Recognition of a bacterial HTH HARE-type domain by an antibody Fv

An arginine on a protein surface offers a partner several things at once: a positive charge, a flat group that donates hydrogen bonds, and an aliphatic stalk. The site studied here, on a bacterial HTH HARE-type domain-containing protein, set several arginines among acidic, aromatic and nonpolar neighbours where a helix ran into a loop. The problem for an antibody was where to meet this surface with charge, and where with shape.

Target sequence: MDSKIPESLLDLQDALLSAQLRAVRQLKARKTKKQRPKKSQSMSNIDMSIDILKRTRHPLHISEIITQVKTTYGVDLDRESLVSALVKKVHRNQGVSRTSPNTFEVSNR

Starting antibody Fv: VH: QVQLVQSGAEVKKPGASVKVSCKAFGYTFTDHSIHWVRQAPGQGLEWVGWIYPKEGYKNYAQKFQGRVTMTRDTSISTAYMELSRLRSDDTAVYYCARYKLATFALDIWGQGTMVTVSS VL: DIQMTQSPSSVSASVGDRVTIACRASESIRFFLNWYQQRPGKAPQLLIYAASKLESGVPSRFSGSGSGTDFTLTINSLQPEDFATYYCQQSYSDPLTFGGGTKLEIK

A model of the two together, with the target as the first chain:
Amino acid sequence: MDSKIPESLLDLQDALLSAQLRAVRQLKARKTKKQRPKKSQSMSNIDMSIDILKRTRHPLHISEIITQVKTTYGVDLDRESLVSALVKKVHRNQGVSRTSPNTFEVSNR
Amino acid sequence: QVQLVQSGAEVKKPGASVKVSCKAFGYTFTDHSIHWVRQAPGQGLEWVGWIYPKEGYKNYAQKFQGRVTMTRDTSISTAYMELSRLRSDDTAVYYCARYKLATFALDIWGQGTMVTVSS
Amino acid sequence: DIQMTQSPSSVSASVGDRVTIACRASESIRFFLNWYQQRPGKAPQLLIYAASKLESGVPSRFSGSGSGTDFTLTINSLQPEDFATYYCQQSYSDPLTFGGGTKLEIK
């Protein structure tokens, strides 16, 4: 059923989400300038991935995280870079857990 | 086709328990969580909780903590919701619904199971 | 918990009319807002997800807009099958919460 969505509708939805993301990034950049910027000025690759995990509510394999970030945010993530970033969060006990190889969830519990 | 088929209507006395089943067809049952939502006669929709079939991870609305148990049997692609210590205000239609990963929405709903609690 | 406030609670309209239904979240849910249609005696059906994206098979006379806290469902050129109850719902955080519903009745 989902594969029957017209291509033009997908292009429009992609443009809408991209515009929303640009608007959010602009607001974050304005806040960063006022308060001296941190490393991340906008929703970073790791932030988008954590957001997907939060909205999903269950563990996801790295390949599905990448697919969902592309579907939701229009961004193509590099697998190796993302795995490295998520594993770092796991080891630092920073709100991410690994439930099996290359499979992650949020752990705010 | 993708669908969720629920067990039939139940009539229960106060203090009893009810277990509603929800069988999935046409998709990989373990890929998506199942949410339970109820609707008292003439009322709106009330979220009960969810279960993730692959690992059995679950979360319940605080109102139902201690009275609801959600389980699943992945070999027959079926989710269950059991509500214990029933009372008259538990009378409602109970729906299961799939929380679809790509949309973050309840995209497929079961037909509903009427649970009537009467003395 | 994120409260979803829906207005109006009911509306009377005629076939061919344009109807607008409002939904407000008690805090920002970004675009994680869904709309459902429930016909009498039936299960809810997904109409719109991500605030503005039409679910497969939903007629183009339905549209959604908004982000953050304020959202709108618009039905252009009402058809007889559109007389139903409409619910908004946020999927931003647990517990998932629904608006109180808007019953759309034929005038």

All structures and effects described here were computed from models of the interface, and none was measured. Antibody residues are labelled heavy or light and numbered sequentially along each chain; residues without either label belong to the target. Each round made one mutation in the template, meaning the best design up to that point.

1. Heavy Y52N shortened a CDR-H2 tyrosine that hydrogen-bonded to target H58 and lay against both H58 and P59. The mutation compromised predicted affinity for the target. The asparagine could not be placed reliably, so its contacts were unknown, but loss of the ring's broad surface was a plausible cause. The starting design remained the template.

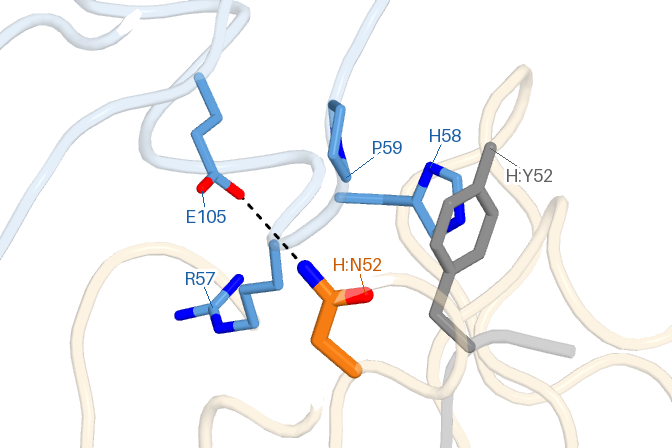
Heavy Y52N is shown with the old side chain in gray, the new one in orange, and target R57, H58, P59 and E105 in blue. These views use one predicted model apiece and draw its polar contacts as dashes; some don't hold up in repeat predictions, and the text doesn't count them.

2. Heavy W50D put an acid in place of a CDR-H2 tryptophan that rested on target R57. The variant's modelled binding outperformed the template's, and the mutation was carried forward. The aspartate formed a salt bridge with R57, framework residue heavy W47 came against that arginine, and heavy N59 gained hydrogen bonds to the R57 backbone and to R109. In exchange, R57 lost its hydrogen bonds to heavy Y99 and the light S91 backbone, and its packing with light D94. Pairing the charge probably helped, although the surrounding rearrangement may have contributed too.

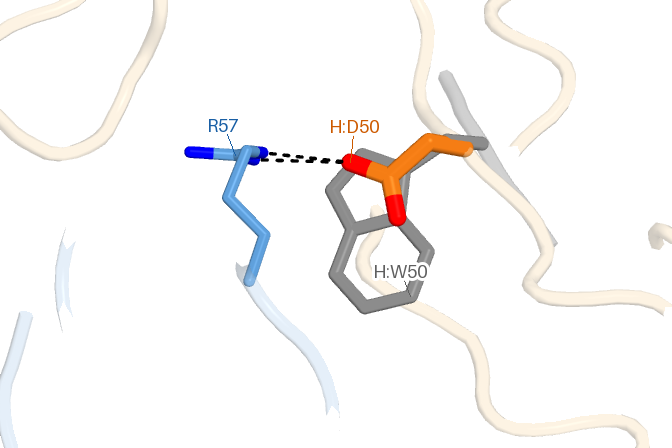
Heavy W50D is shown beside target R57.

3. Light S91W greatly enlarged a CDR-L3 serine that only grazed target R55. The complex was predicted to bind far less tightly than the template, and the mutation was dropped. The tryptophan engaged R55 no more than serine had. Some packing appeared elsewhere, but heavy N59 lost its bond to R109, heavy Y99 its packing on R57, and heavy L101 its contact with E64. The bulk seemed to have disturbed the interface while adding little of its own.

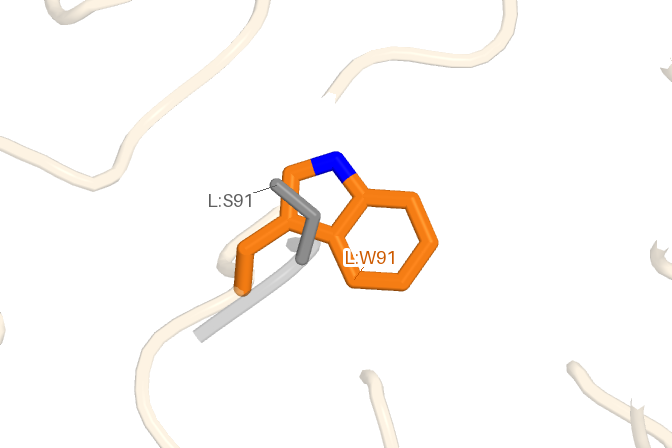
Light S91W is shown with no target residue near enough to be drawn.

4. Heavy Y52S removed the ring that, in the current template, leaned on target H58. Computed affinity was much lower, and the tyrosine stayed. No dependable geometry emerged for the serine. As with asparagine, a small polar group apparently could not substitute for the aromatic face.

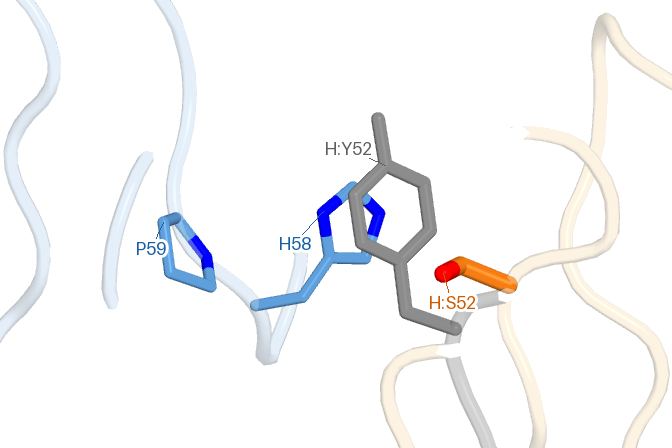
Heavy Y52S is shown with target H58 and P59.

5. Heavy Y52K exchanged the same tyrosine, still against target H58, for a long, flexible cation. Predicted binding became much worse, and the template was unchanged. The lysine's position was uncertain. It offered length without a flat surface, and its charge may have been unwelcome near the target's arginines.

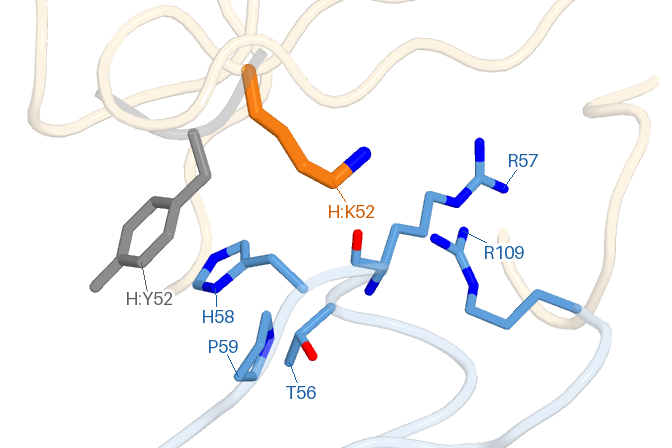
Heavy Y52K is shown with target T56, R57, H58, P59 and R109.

6. Heavy Y99L altered a CDR-H3 tyrosine that hydrogen-bonded to the backbone of target R55 and lay against R57. In the calculations it appeared to compromise binding severely, and it was set aside. The model gave no trustworthy contacts for the leucine. With no hydroxyl and a shorter reach, it presumably could not serve both partners.

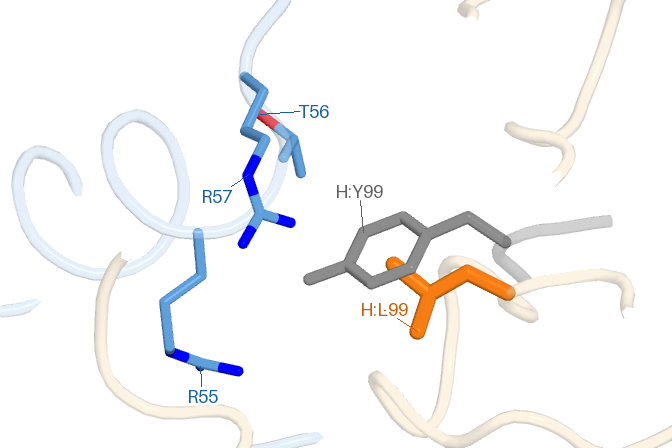
Heavy Y99L is shown with target R55, T56 and R57.

7. Light S91E introduced an acid where the serine brushed target R55. The mutation weakened predicted affinity and was not kept. The glutamate did form a salt bridge with R55, but heavy W47 left R57, heavy N59 lost its bond to R109, and heavy L101 left E64. The last two losses had also accompanied tryptophan, suggesting that larger side chains here carried a cost that an ion pair did not repay.

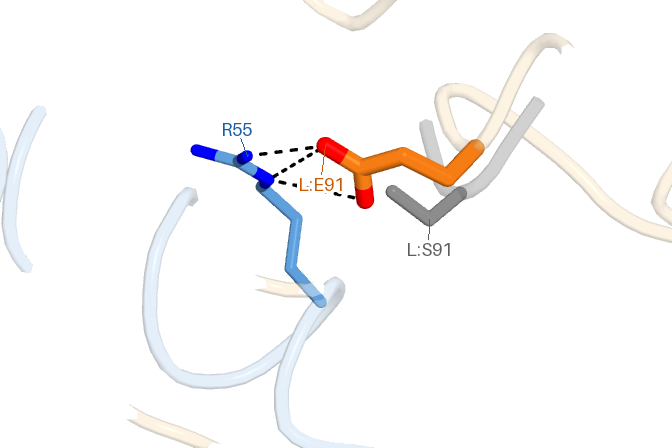
Light S91E is shown beside target R55.

8. Light F32Y added a hydroxyl to a CDR-L1 ring that rested on target R55. The variant surpassed the template in modelled binding and took its place. The tyrosine kept the R55 contact while touching and hydrogen-bonding to D51. Heavy F104 also gained contact with T56, though light D94 ceased to pack against R109. The likely advantage was a new polar bond obtained without giving up the ring.

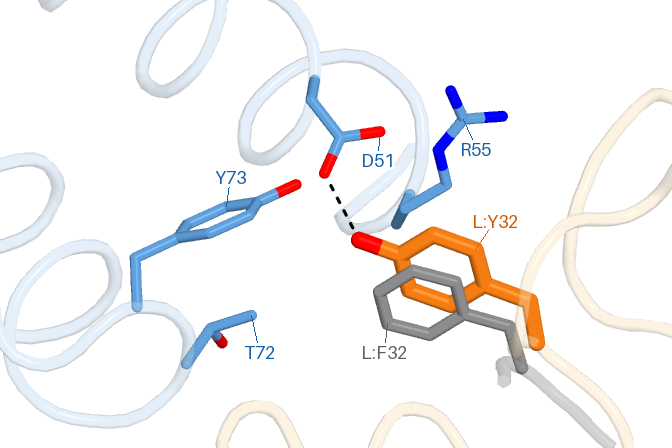
Light F32Y is shown with target D51, R55, T72 and Y73.

9. Heavy S33Q lengthened a CDR-H1 serine that scarcely reached target H58. The complex was expected to bind less tightly than the template, so serine was retained. The glutamine lay against H58 and hydrogen-bonded to it, to R57 and to the T56 backbone. However, heavy Y99 lost its bond to the R55 backbone and its packing on R57, and heavy Y57 lost its packing on E105. The new bonds seemed to have displaced more valuable interactions.

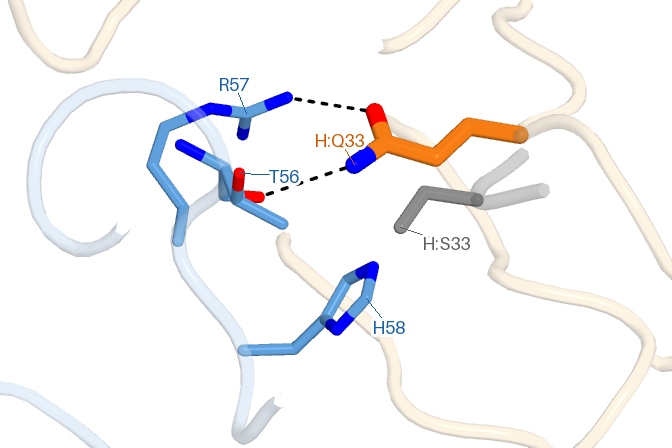
Heavy S33Q is shown with target T56, R57 and H58.

10. Light D94Y replaced a CDR-L3 aspartate that formed salt bridges with target R57 and R109. Predicted affinity was far lower than the template's, and the mutation was discarded. The tyrosine met R57 and hydrogen-bonded to the T56 backbone, but the aspartate's bridges were gone, as was that between heavy D50 and R57. Heavy W47 and heavy Y57 lost packing as well. Removing one acid had apparently unsettled a network shared by both chains.

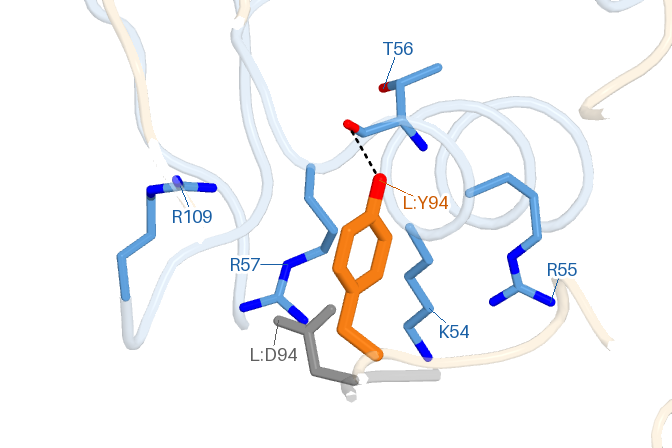
Light D94Y is shown with target K54, R55, T56, R57 and R109.

11. Heavy Y52H substituted a smaller, more polar ring for the tyrosine against target H58. Computed binding worsened sharply, and the template stood. The histidine both touched H58 and hydrogen-bonded to it, yet heavy W47 and heavy Y57 lost their packing on R57 and E105, respectively, and heavy N59 lost its bond to the R57 backbone. Aromaticity alone thus seemed insufficient; the tyrosine's size and shape may have kept its neighbours in register.

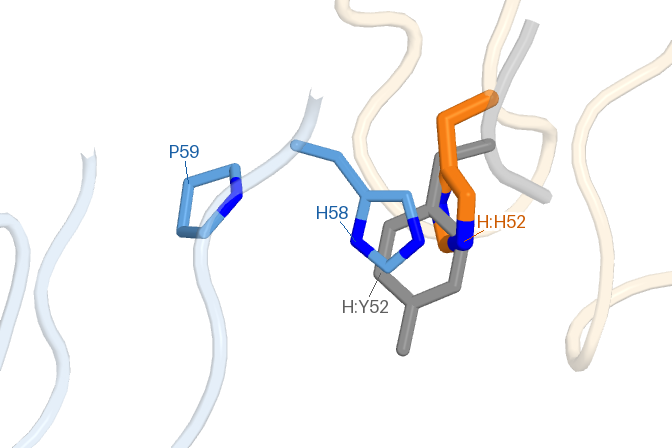
Heavy Y52H is shown with target H58 and P59.

12. Heavy F104R placed a charge in CDR-H3, where phenylalanine covered target I52, R55 and T56. According to the prediction, it appeared to impair binding greatly, and it was not adopted. How the arginine would sit remained unresolved. A cation was probably ill suited to a partly nonpolar patch that already included the positive R55.

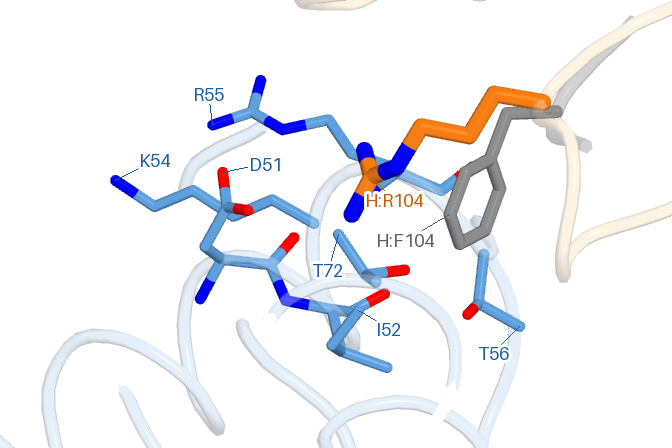
Heavy F104R is shown with the variant laid onto the earlier design's pose, among target D51, I52, K54, R55, T56 and T72.

13. Heavy S33L brought a nonpolar side chain to the serine position at the edge of target H58. The mutation reduced modelled affinity and was dropped. Leucine contacted R57 and H58, heavy H35 and heavy Y99 gained packing, and light R30 no longer sat close to the like charge of R55. Against this, heavy W47 left R57 and heavy Y57 lost its packing on E105, the latter as with glutamine. That polar and nonpolar replacements both lost ground suggested that size was the difficulty.

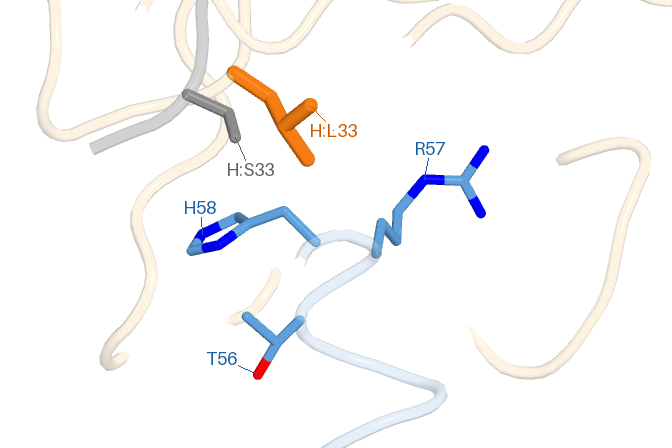
Heavy S33L is shown with target T56, R57 and H58.

14. Light Y92D changed a CDR-L3 tyrosine that lay along target R55 and hydrogen-bonded to it through the antibody backbone. The complex was computed to bind much less tightly, and the tyrosine was kept. A salt bridge to R55 replaced both interactions. Light Y32 gained a bond to Y73, but heavy F104 lost contact with T56 and light L96 with R57. At this position, R55 seemed better served by an aromatic surface and a backbone bond than by a countercharge.

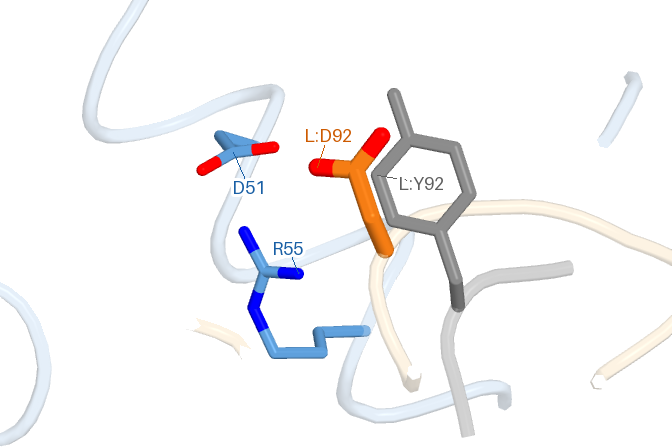
Light Y92D is shown with target D51 and R55.

15. Light D94M put a flexible, neutral chain in place of the acid bridging target R57 and R109. Expected affinity was lower, and the template was retained. Methionine lay against R57, and the light S91 backbone regained its bond to that arginine. As with tyrosine, though, heavy D50 lost its salt bridge, and heavy W47 and heavy Y57 lost packing. The repetition pointed to the missing charge as the cause.

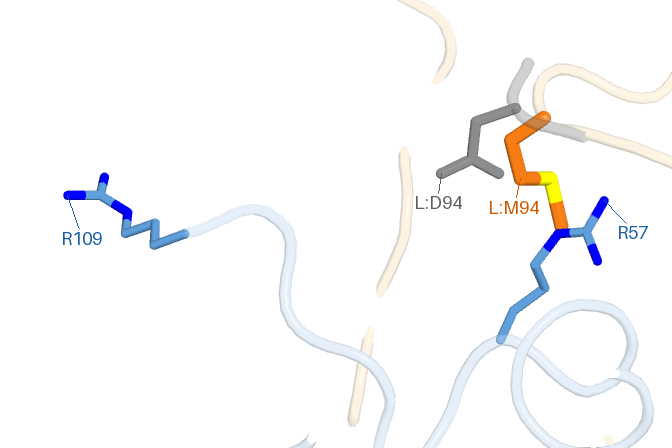
Light D94M is shown with target R57 and R109.

16. Heavy E55I exchanged a CDR-H2 glutamate, in only marginal contact with target P59, for a branched hydrocarbon. Predicted binding improved, and the variant became the template. The isoleucine settled against P59, with no contacts gained or lost elsewhere. The proline's nonpolar ring probably suited it better than it had a carboxylate, which is costly to withdraw from water.

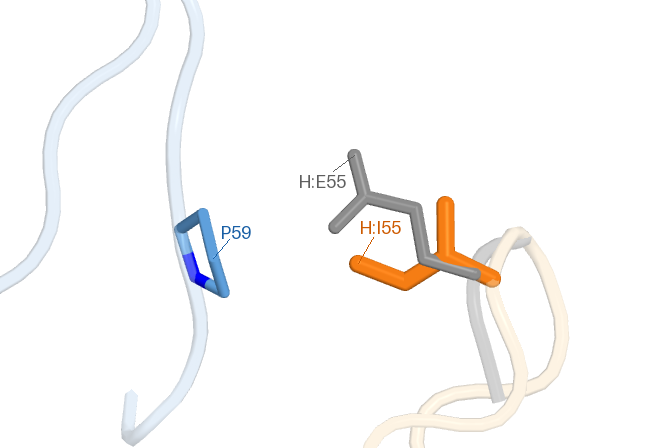
Heavy E55I is shown beside target P59.

17. Light D94W replaced the aspartate that bridged target R57 and R109 and now also touched R109 and shared a backbone-to-backbone hydrogen bond with it. In the model the mutation appeared to compromise binding, and it was rejected. Tryptophan covered T56 and R57, but the heavy D50 salt bridge and heavy W47 contact were lost again, along with the bond from heavy Y57 to R109. Added surface once more seemed unable to replace the charge.

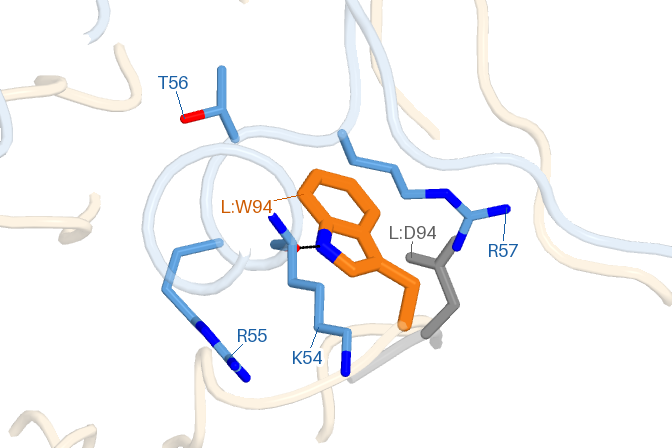
Light D94W is shown with the old binder laid onto the new pose, near target K54, R55, T56 and R57.

The best design overall came from round 16 and carried heavy W50D, heavy E55I and light F32Y. Its predicted binding was far better than that of the starting Fv, and its interface was modelled with confidence.

Final antibody Fv: VH: QVQLVQSGAEVKKPGASVKVSCKAFGYTFTDHSIHWVRQAPGQGLEWVGDIYPKIGYKNYAQKFQGRVTMTRDTSISTAYMELSRLRSDDTAVYYCARYKLATFALDIWGQGTMVTVSS VL: DIQMTQSPSSVSASVGDRVTIACRASESIRFYLNWYQQRPGKAPQLLIYAASKLESGVPSRFSGSGSGTDFTLTINSLQPEDFATYYCQQSYSDPLTFGGGTKLEIK

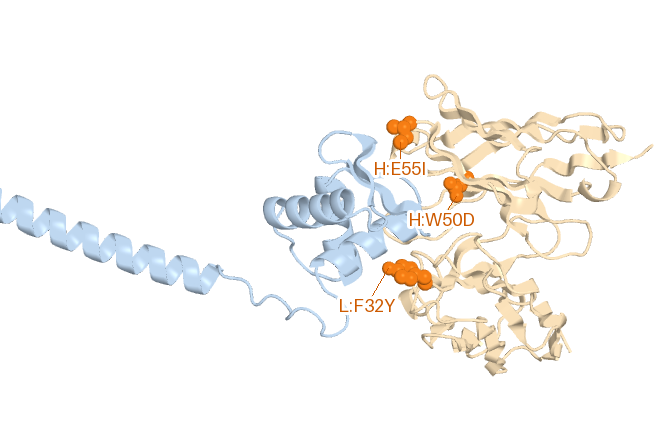
The whole final complex is shown with the target in pale blue, the antibody in pale orange, and the side chains that differ from the start as orange spheres.

The predictions favored different treatment for the target's arginines. Around R57 they favored aspartates at heavy 50 and light 94, the latter also pairing with R109, supported by heavy W47, heavy Y57 and heavy N59. Around R55 they favored aromatic residues: phenylalanine at heavy 104 and tyrosines at heavy 99, light 92 and light 32, the last also bonding to D51. Target H58 was best met by tyrosine at heavy 52, and P59 by the nonpolar isoleucine at heavy 55.

The changes to avoid, on the same predictions, were replacing those aromatic residues, removing the charge at light 94, and enlarging the serines at heavy 33 and light 91. A new salt bridge or hydrogen bond was no guarantee of improvement when it cost contacts elsewhere in the interface.